The target is a YokE-like PH domain-containing protein from Verrucomicrobiales.

Target sequence: MNQLEKQLFRDNVGDAEPRLQLRTKTRVDTGRWWRKTPLWLCVMDDELVLLSVSRRRYIERLPLSASQQTHYNHSTGELVIEPAESLQCNRCALSPRDALRVLNFLKSKKTTKH

Starting binder sequence: MSDDDDLDEIFDLLEEIQRRYRRFKRDGSPRSYREVIDLVDKIEDLIREKLKDNPQIASILISLLRDFREDVDRLAREKFGDDPDAARRRRRRQ

Here is the predicted structure of the unmutated complex.
């Protein structure tokens, strides 16, 4: 993440380091029609954080309990965050490797949080 | 260590299958369909063989491939009708 993205993260989430910090291939409008900025997916111990920084600062935070049905659509190349009904961006373009890292963490978290 | 090499091979094949799927979407041919399905079968066998010691990872990847096969078969039904082998049967009717 660049300095603006790091600052947005610190201002909203704090100084904790994500377990995973993934630059998705998804682009978010910057307010300039020829430029889009990357959507970042950060996986924390108890939440997912989606963020992008342009003229507009976009950040959404989602507890892991609201992402329990998250899966990867291999035909579209997208991680689909579910049942996150309130998210503006619930689809993240990711490689199969990066998607597996997320899914494996989510599954491991379920088994250890009992 | 060898588990990391096995995962790298599996991920390389998963990316190759996405390329084959895009080709099948583009040309709609029975050959391209078969090339996708054959690779799905190969990856499933590789997962079951190489990831015996990693059941959580294997389960995630098998579920991913199962859902993917359903998408491929749905597309094949749109291209060929309800029987993906129908093109072969039409030749044999002649």
């Amino acid at each position: 993440m660049n300095q603006l993205e790091k600052q947005l993260f610190r201002d909203n989430v704090g100084d904790a380091e994500p377990r995973l910090q993934l630059r998705t291939k998804t682009r978010v409008d910057t307010g300039r029609w020829w430029r889009k900025t990357p959507l970042w997916l950060c996986v924390m111990d108890d939440e997912l954080v989606l963020l992008s920084v342009s003229r507009r600062r976009y950040i959404e935070r989602l507890p892991l309990s609201a992402s329990q049905q998250t899966h990867y659509n291999h035909s579209t190349g997208e991680l689909v965050i579910e049942p996150a009904e309130s998210l503006q961006c619930n689809r993240c373009a990711l490689s199969p490797r990066d998607a597996l890292r997320v899914l494996n963490f989510l599954k491991s978290k379920k088994t250890t949080k009992h | 260590m060898s588990d990391d090499d096995d995962l790298d091979e599996i991920f390389d094949l998963l990316e190759e299958i996405q390329r084959r799927y895009r080709r099948f979407k583009r040309d709609g041919s029975p050959r391209s369909y078969r090339e996708v399905i054959d690779l799905v079968d190969k990856i499933e066998d590789l997962i079951r063989e190489k990831l015996k010691d990693n059941p959580q990872i294997a389960s995630i990847l098998i579920s991913l491939l199962r859902d993917f096969r359903e998408d491929v078969d749905r597309l094949a039904r749109e291209k060929f009708g309800d029987d993906p082998d129908a093109a072969r049967r039409r030749r044999r009717r002649q």

All structures and effects on binding described here come from computational prediction, not from laboratory measurement.

The first mutant, Phe68Leu, is predicted to diminish binding sharply. In the binder's third helix, Phe68 lies against the target's loop residues His74 and Ser75, whereas leucine reaches only His74. The binder's Leu14 and Gln18 also lose backbone-mediated hydrogen bonds with His74, and new contacts from its Tyr21 and Leu64 do not compensate. The broad aromatic ring probably helps seat this loop. The starting design remains the incumbent.

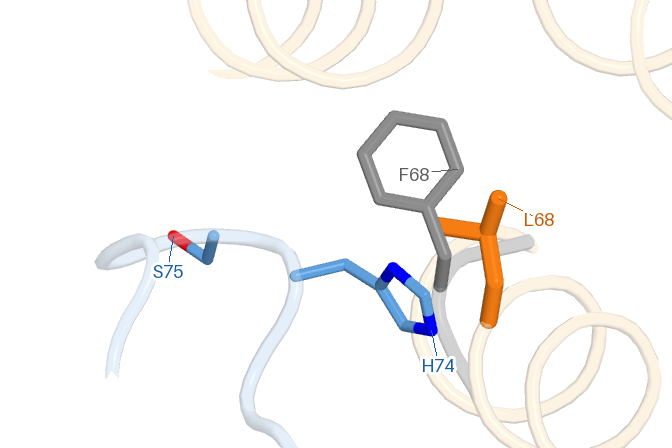
Phe68Leu beside the target's His74 and Ser75, with the old side chain in gray, the new one in orange and target residues in blue. The close-ups each come from a single predicted structure, whose polar contacts are dashed; only those that persist from model to model count as bonds in the text.

With Phe11Ile/Glu15Ile/Gln18Met, predicted affinity decreases steeply. In the incumbent, these first-helix residues cover much of the site: Phe11 meets the target's Pro96, Arg97 and Leu100, Glu15 touches Pro96, and Gln18 hydrogen-bonds to Tyr72 and His74. The mutant cannot be placed reliably on the target. Losing the glutamine's polar amide is a plausible cause, but the three replacements cannot be judged separately.

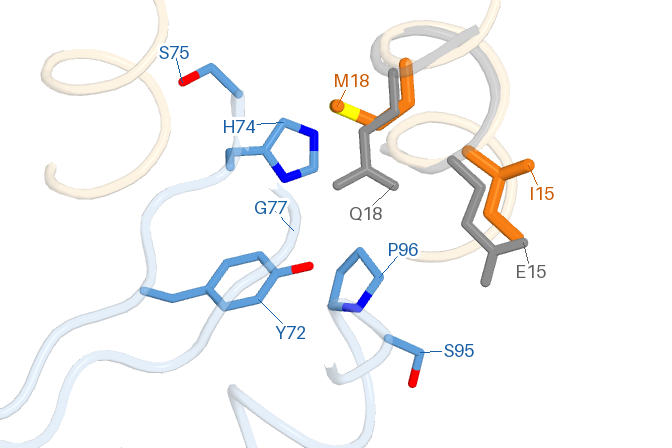
Gln18Met and Glu15Ile, overlaid on the incumbent's pose, near target residues including Tyr72, His74 and Pro96.

Leu14Asn/Glu15Arg/Leu64Gln underperforms badly in silico, again with no trustworthy placement. The binder's Leu14 normally rests against the target's His74 and Pro96, Glu15 against Pro96, and Leu64 against Tyr72 and His74. Making both leucines polar may remove the greasy surface that these rings need, although the charge reversal at position 15 could contribute too.

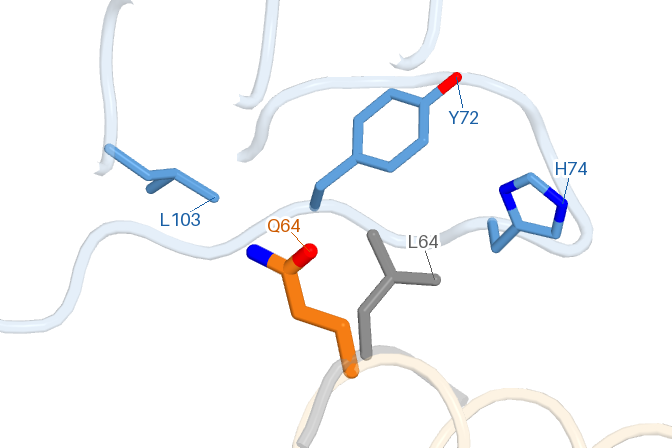
Leu64Gln, overlaid on the incumbent's pose, with the target's Tyr72, His74 and Leu103.

Leu64Ile is predicted to boost binding. Isoleucine keeps the same target partners, Tyr72 and His74, while the binder's Glu15 slips away from Pro96. The contacts alone do not explain the gain, though branching closer to the backbone may give a snugger hydrophobic fit. This mutant becomes the incumbent.

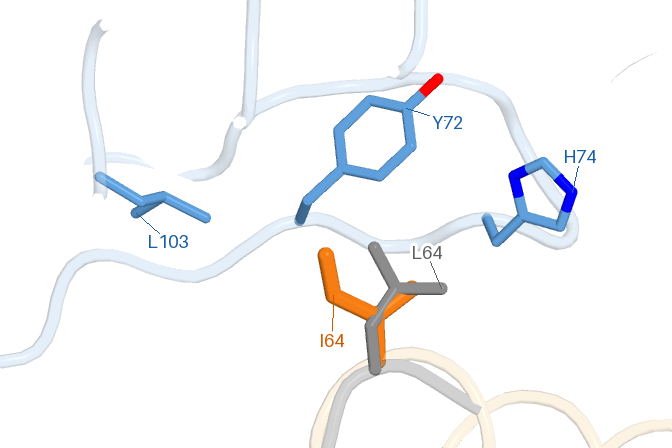
Leu64Ile next to the target's Tyr72, His74 and Leu103.

Ile17Met/Ile57Val/Asp71Ser leaves predicted affinity about where it was. Methionine makes fuller contact with the target's His74, valine still reaches Leu100, and serine gives up the aspartate's hydrogen bond to Ser75. Meanwhile, the binder's Leu14, Gln18 and Ile64 lose their packing against His74. Gains and losses may cancel, and none of these replacements is kept.

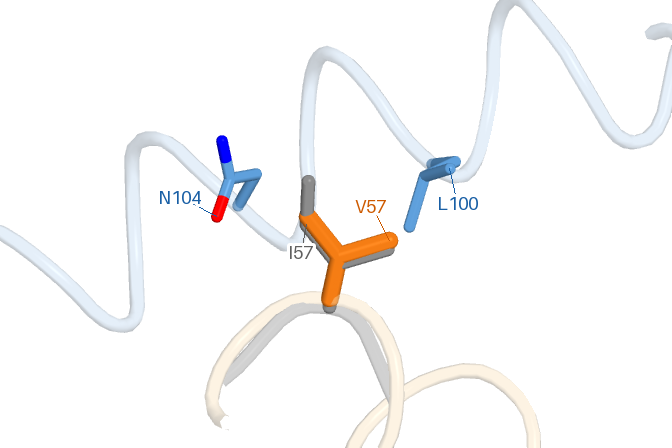
Ile57Val with the target's Leu100 and Asn104.

Ser63Gln is expected neither to help nor to hurt. Although it belongs to the binder's third helix, neither side chain engages the target consistently, so the incumbent stands.

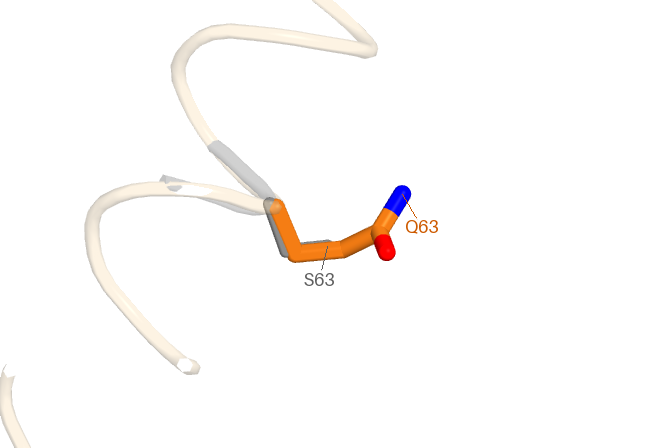
Ser63Gln, with no target residue near enough to draw.

For Ile60Thr, predicted affinity decreases. The binder's Ile60 nestles among Leu100, Leu103, Asn104 and Lys107 on a target helix. Threonine retains both leucines and hydrogen-bonds to Lys107, but no longer lies against Asn104. Nearby in the binder, Gln56 loses hydrogen bonds to Asn104 and Ser108, and Ile57 loses Leu100. A smaller, polar side chain seems to fill this spot too poorly for the new bond to make up the difference.

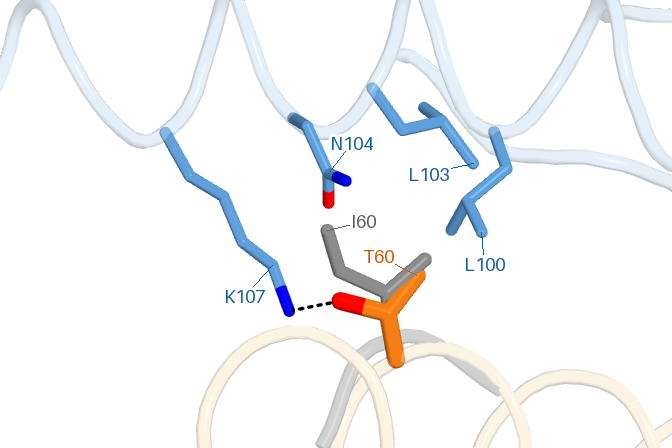
Ile60Thr among the target's Leu100, Leu103, Asn104 and Lys107.

Ser2Glu performs on a par with the incumbent in silico and is not adopted. The binder's Glu15 and Ile17 pick up contacts with the target's Pro96 and His74, but position 2, at the start of the first helix, has no lasting partner either way.

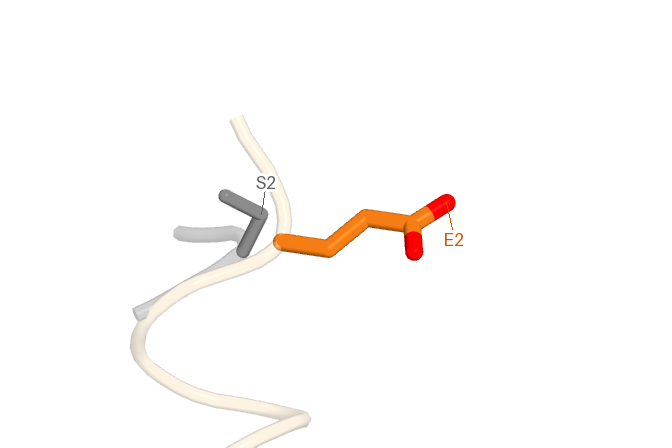
Ser2Glu, with no target residue in close range.

Leu61Thr has little predicted effect on binding. Threonine only grazes the target's Leu100, which leucine contacted properly, and the binder's Ile57 loses that contact too. Its Gln18 also trades a hydrogen bond to His74 for one to Tyr72. Position 61 appears less demanding than position 60, but the incumbent keeps its leucine.

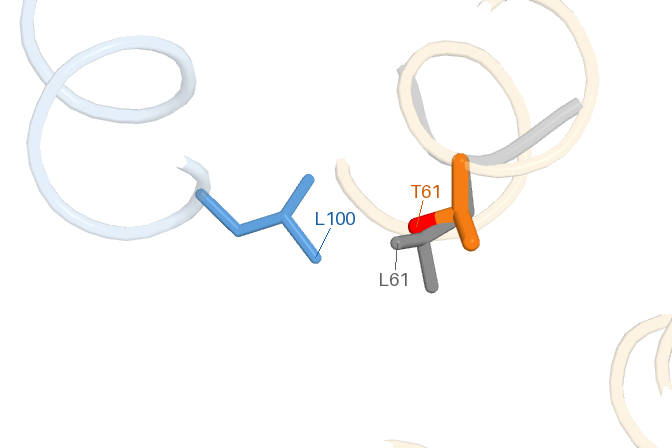
Leu61Thr beside the target's Leu100.

Val40Ala likewise makes no appreciable difference to predicted affinity and is left behind. It sits in the binder's second helix, where neither residue makes sustained contact with the target.

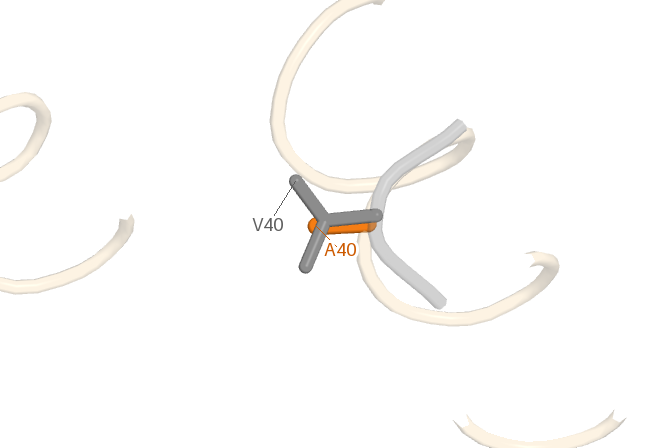
Val40Ala, with no target residue close enough to show.

Gln56Trp is expected to hurt. The binder's Gln56 hydrogen-bonds to the target's Ser108 and to both the side chain and backbone of Asn104. Tryptophan spreads over Lys107, Ser108 and Thr111 and still bonds to Asn104, but forfeits the links to that residue's backbone and to Ser108. An amide can both donate and accept hydrogen bonds, whereas the indole nitrogen only donates, which may matter more here than added surface. Glutamine stays.

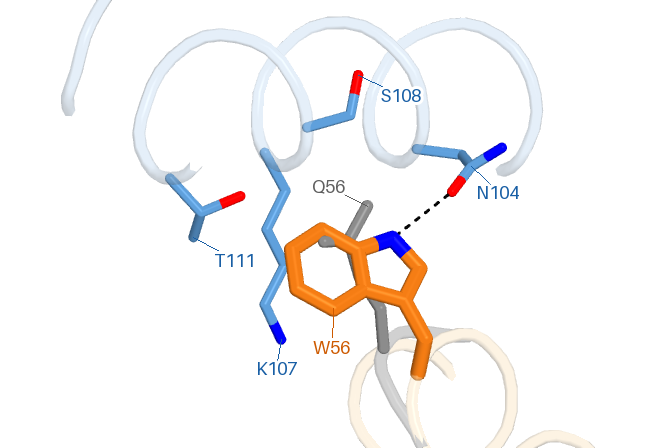
Gln56Trp alongside the target's Asn104, Lys107, Ser108 and Thr111.

Met1Ser/Asp5Arg/Phe11Leu outperforms the incumbent in silico. Positions 1 and 5 have no stable target contacts before or after. Leu11 keeps the target's Pro96 and Arg97 but lets go of Leu100, which the binder's Leu7 now reaches, and Glu15 returns to Pro96. The smaller residue may let the first helix settle differently, but no replacement is tested alone, so the credit is shared. All three join Leu64Ile in the new incumbent.

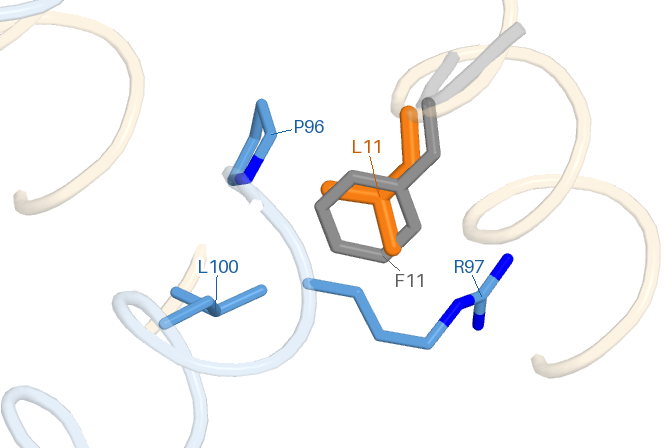
Phe11Leu facing the target's Pro96, Arg97 and Leu100.

With Glu78Arg/Lys79Phe/Arg91Ala, predicted affinity holds roughly steady. These positions in the binder's third and fourth helices do not engage the target persistently. Leu11 gains contact with the target's Leu100, to no evident benefit, and the incumbent is unchanged.

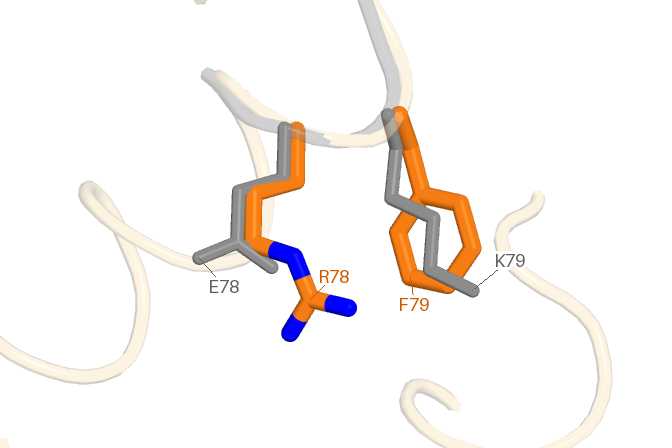
Glu78Arg and Lys79Phe, with no target residue near enough to appear.

Asp6His/Asp71Asn/Arg88Lys is predicted to bind about as well as the incumbent and is not carried forward. Only position 71 meets the target, and asparagine preserves its hydrogen bond to Ser75 while losing the packing. Together with the earlier mutant containing serine there, this suggests that the negative charge is dispensable.

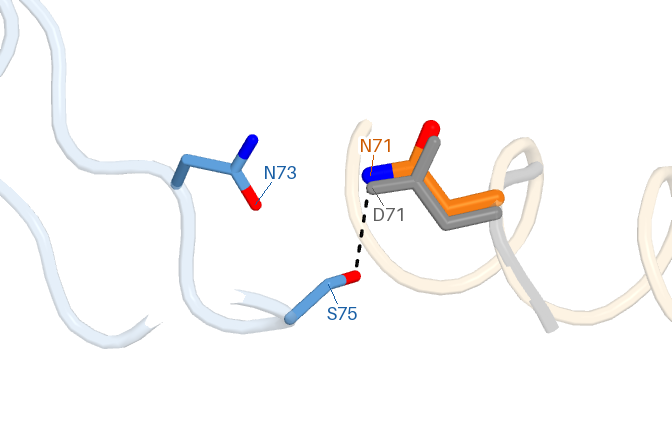
Asp71Asn near the target's Asn73 and Ser75.

Gln18Tyr underperforms by a wide margin in silico. The binder's Gln18 hydrogen-bonds to both the backbone and side chain of the target's His74. Tyrosine still touches the histidine but makes neither bond. A bulky, rigid ring probably cannot reproduce the amide's geometry, and the earlier poor mutant with methionine here also lacked that amide. The incumbent keeps Gln18.

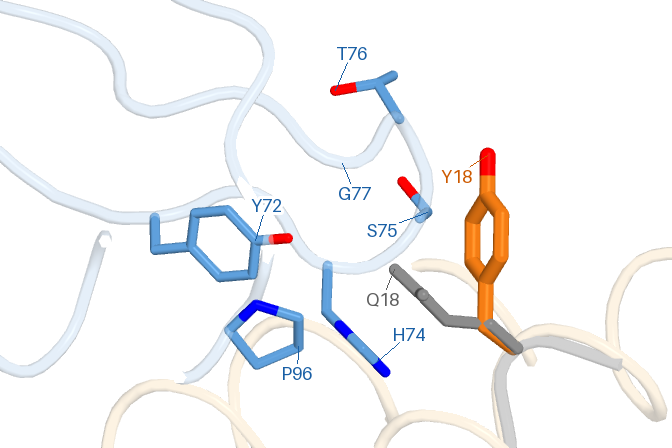
Gln18Tyr with surrounding target residues, including Tyr72, His74, Ser75 and Pro96.

Ile47Val is expected to leave binding essentially unchanged. This small trim in the binder's second helix involves no regular target contact before or after, and it is not retained.

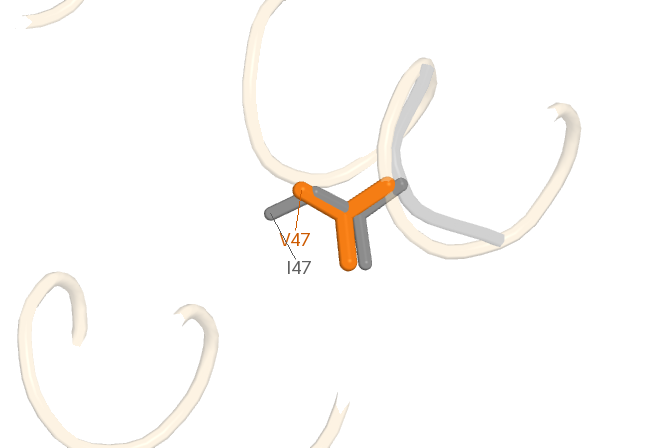
Ile47Val, with no target residue within drawing range.

The best design overall is Met1Ser/Asp5Arg/Phe11Leu/Leu64Ile, which has a confidently modelled interface and is predicted to bind better than the start.

Final binder sequence: SSDDRDLDEILDLLEEIQRRYRRFKRDGSPRSYREVIDLVDKIEDLIREKLKDNPQIASILISILRDFREDVDRLAREKFGDDPDAARRRRRRQ

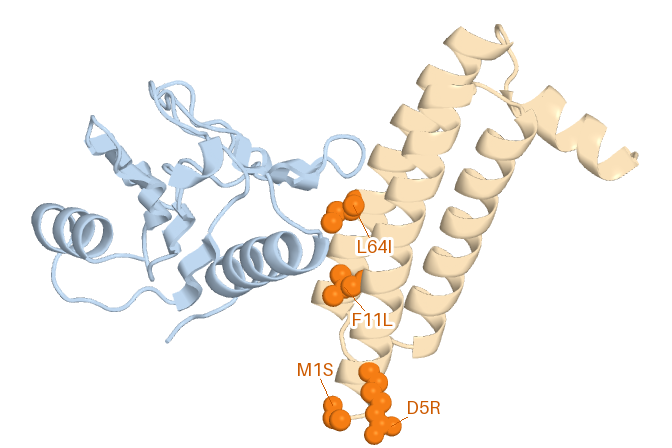
The whole final complex, with the target in pale blue, the binder in pale orange and side chains that differ from the start as orange spheres.

Against this target, the predictions favor a binder whose first and third helices cover both the His74 and Ser75 loop and the helical surface from Pro96 to Ser108. At the loop, they favor the binder's Gln18 for hydrogen bonding, aromatic Phe68 for coverage, and hydrophobic residues at 14 and 64, with isoleucine preferred to leucine at 64. Along the target helix, they favor the nonpolar bulk of the binder's Ile60 and the amide of Gln56. The binder's Leu7 and Leu11 extend the hydrophobic surface, and its Asp8 forms a salt bridge with the target's Arg97, though that bridge is never tested directly.

Binder positions 57, 61 and 71 look more forgiving, and single replacements outside the interface change little. The changes to avoid, according to the predictions, are swapping the amides at 18 or 56 for bulky aromatics, shrinking Phe68 to leucine, putting a small polar residue at 60 and, less certainly, making 14 and 64 polar together.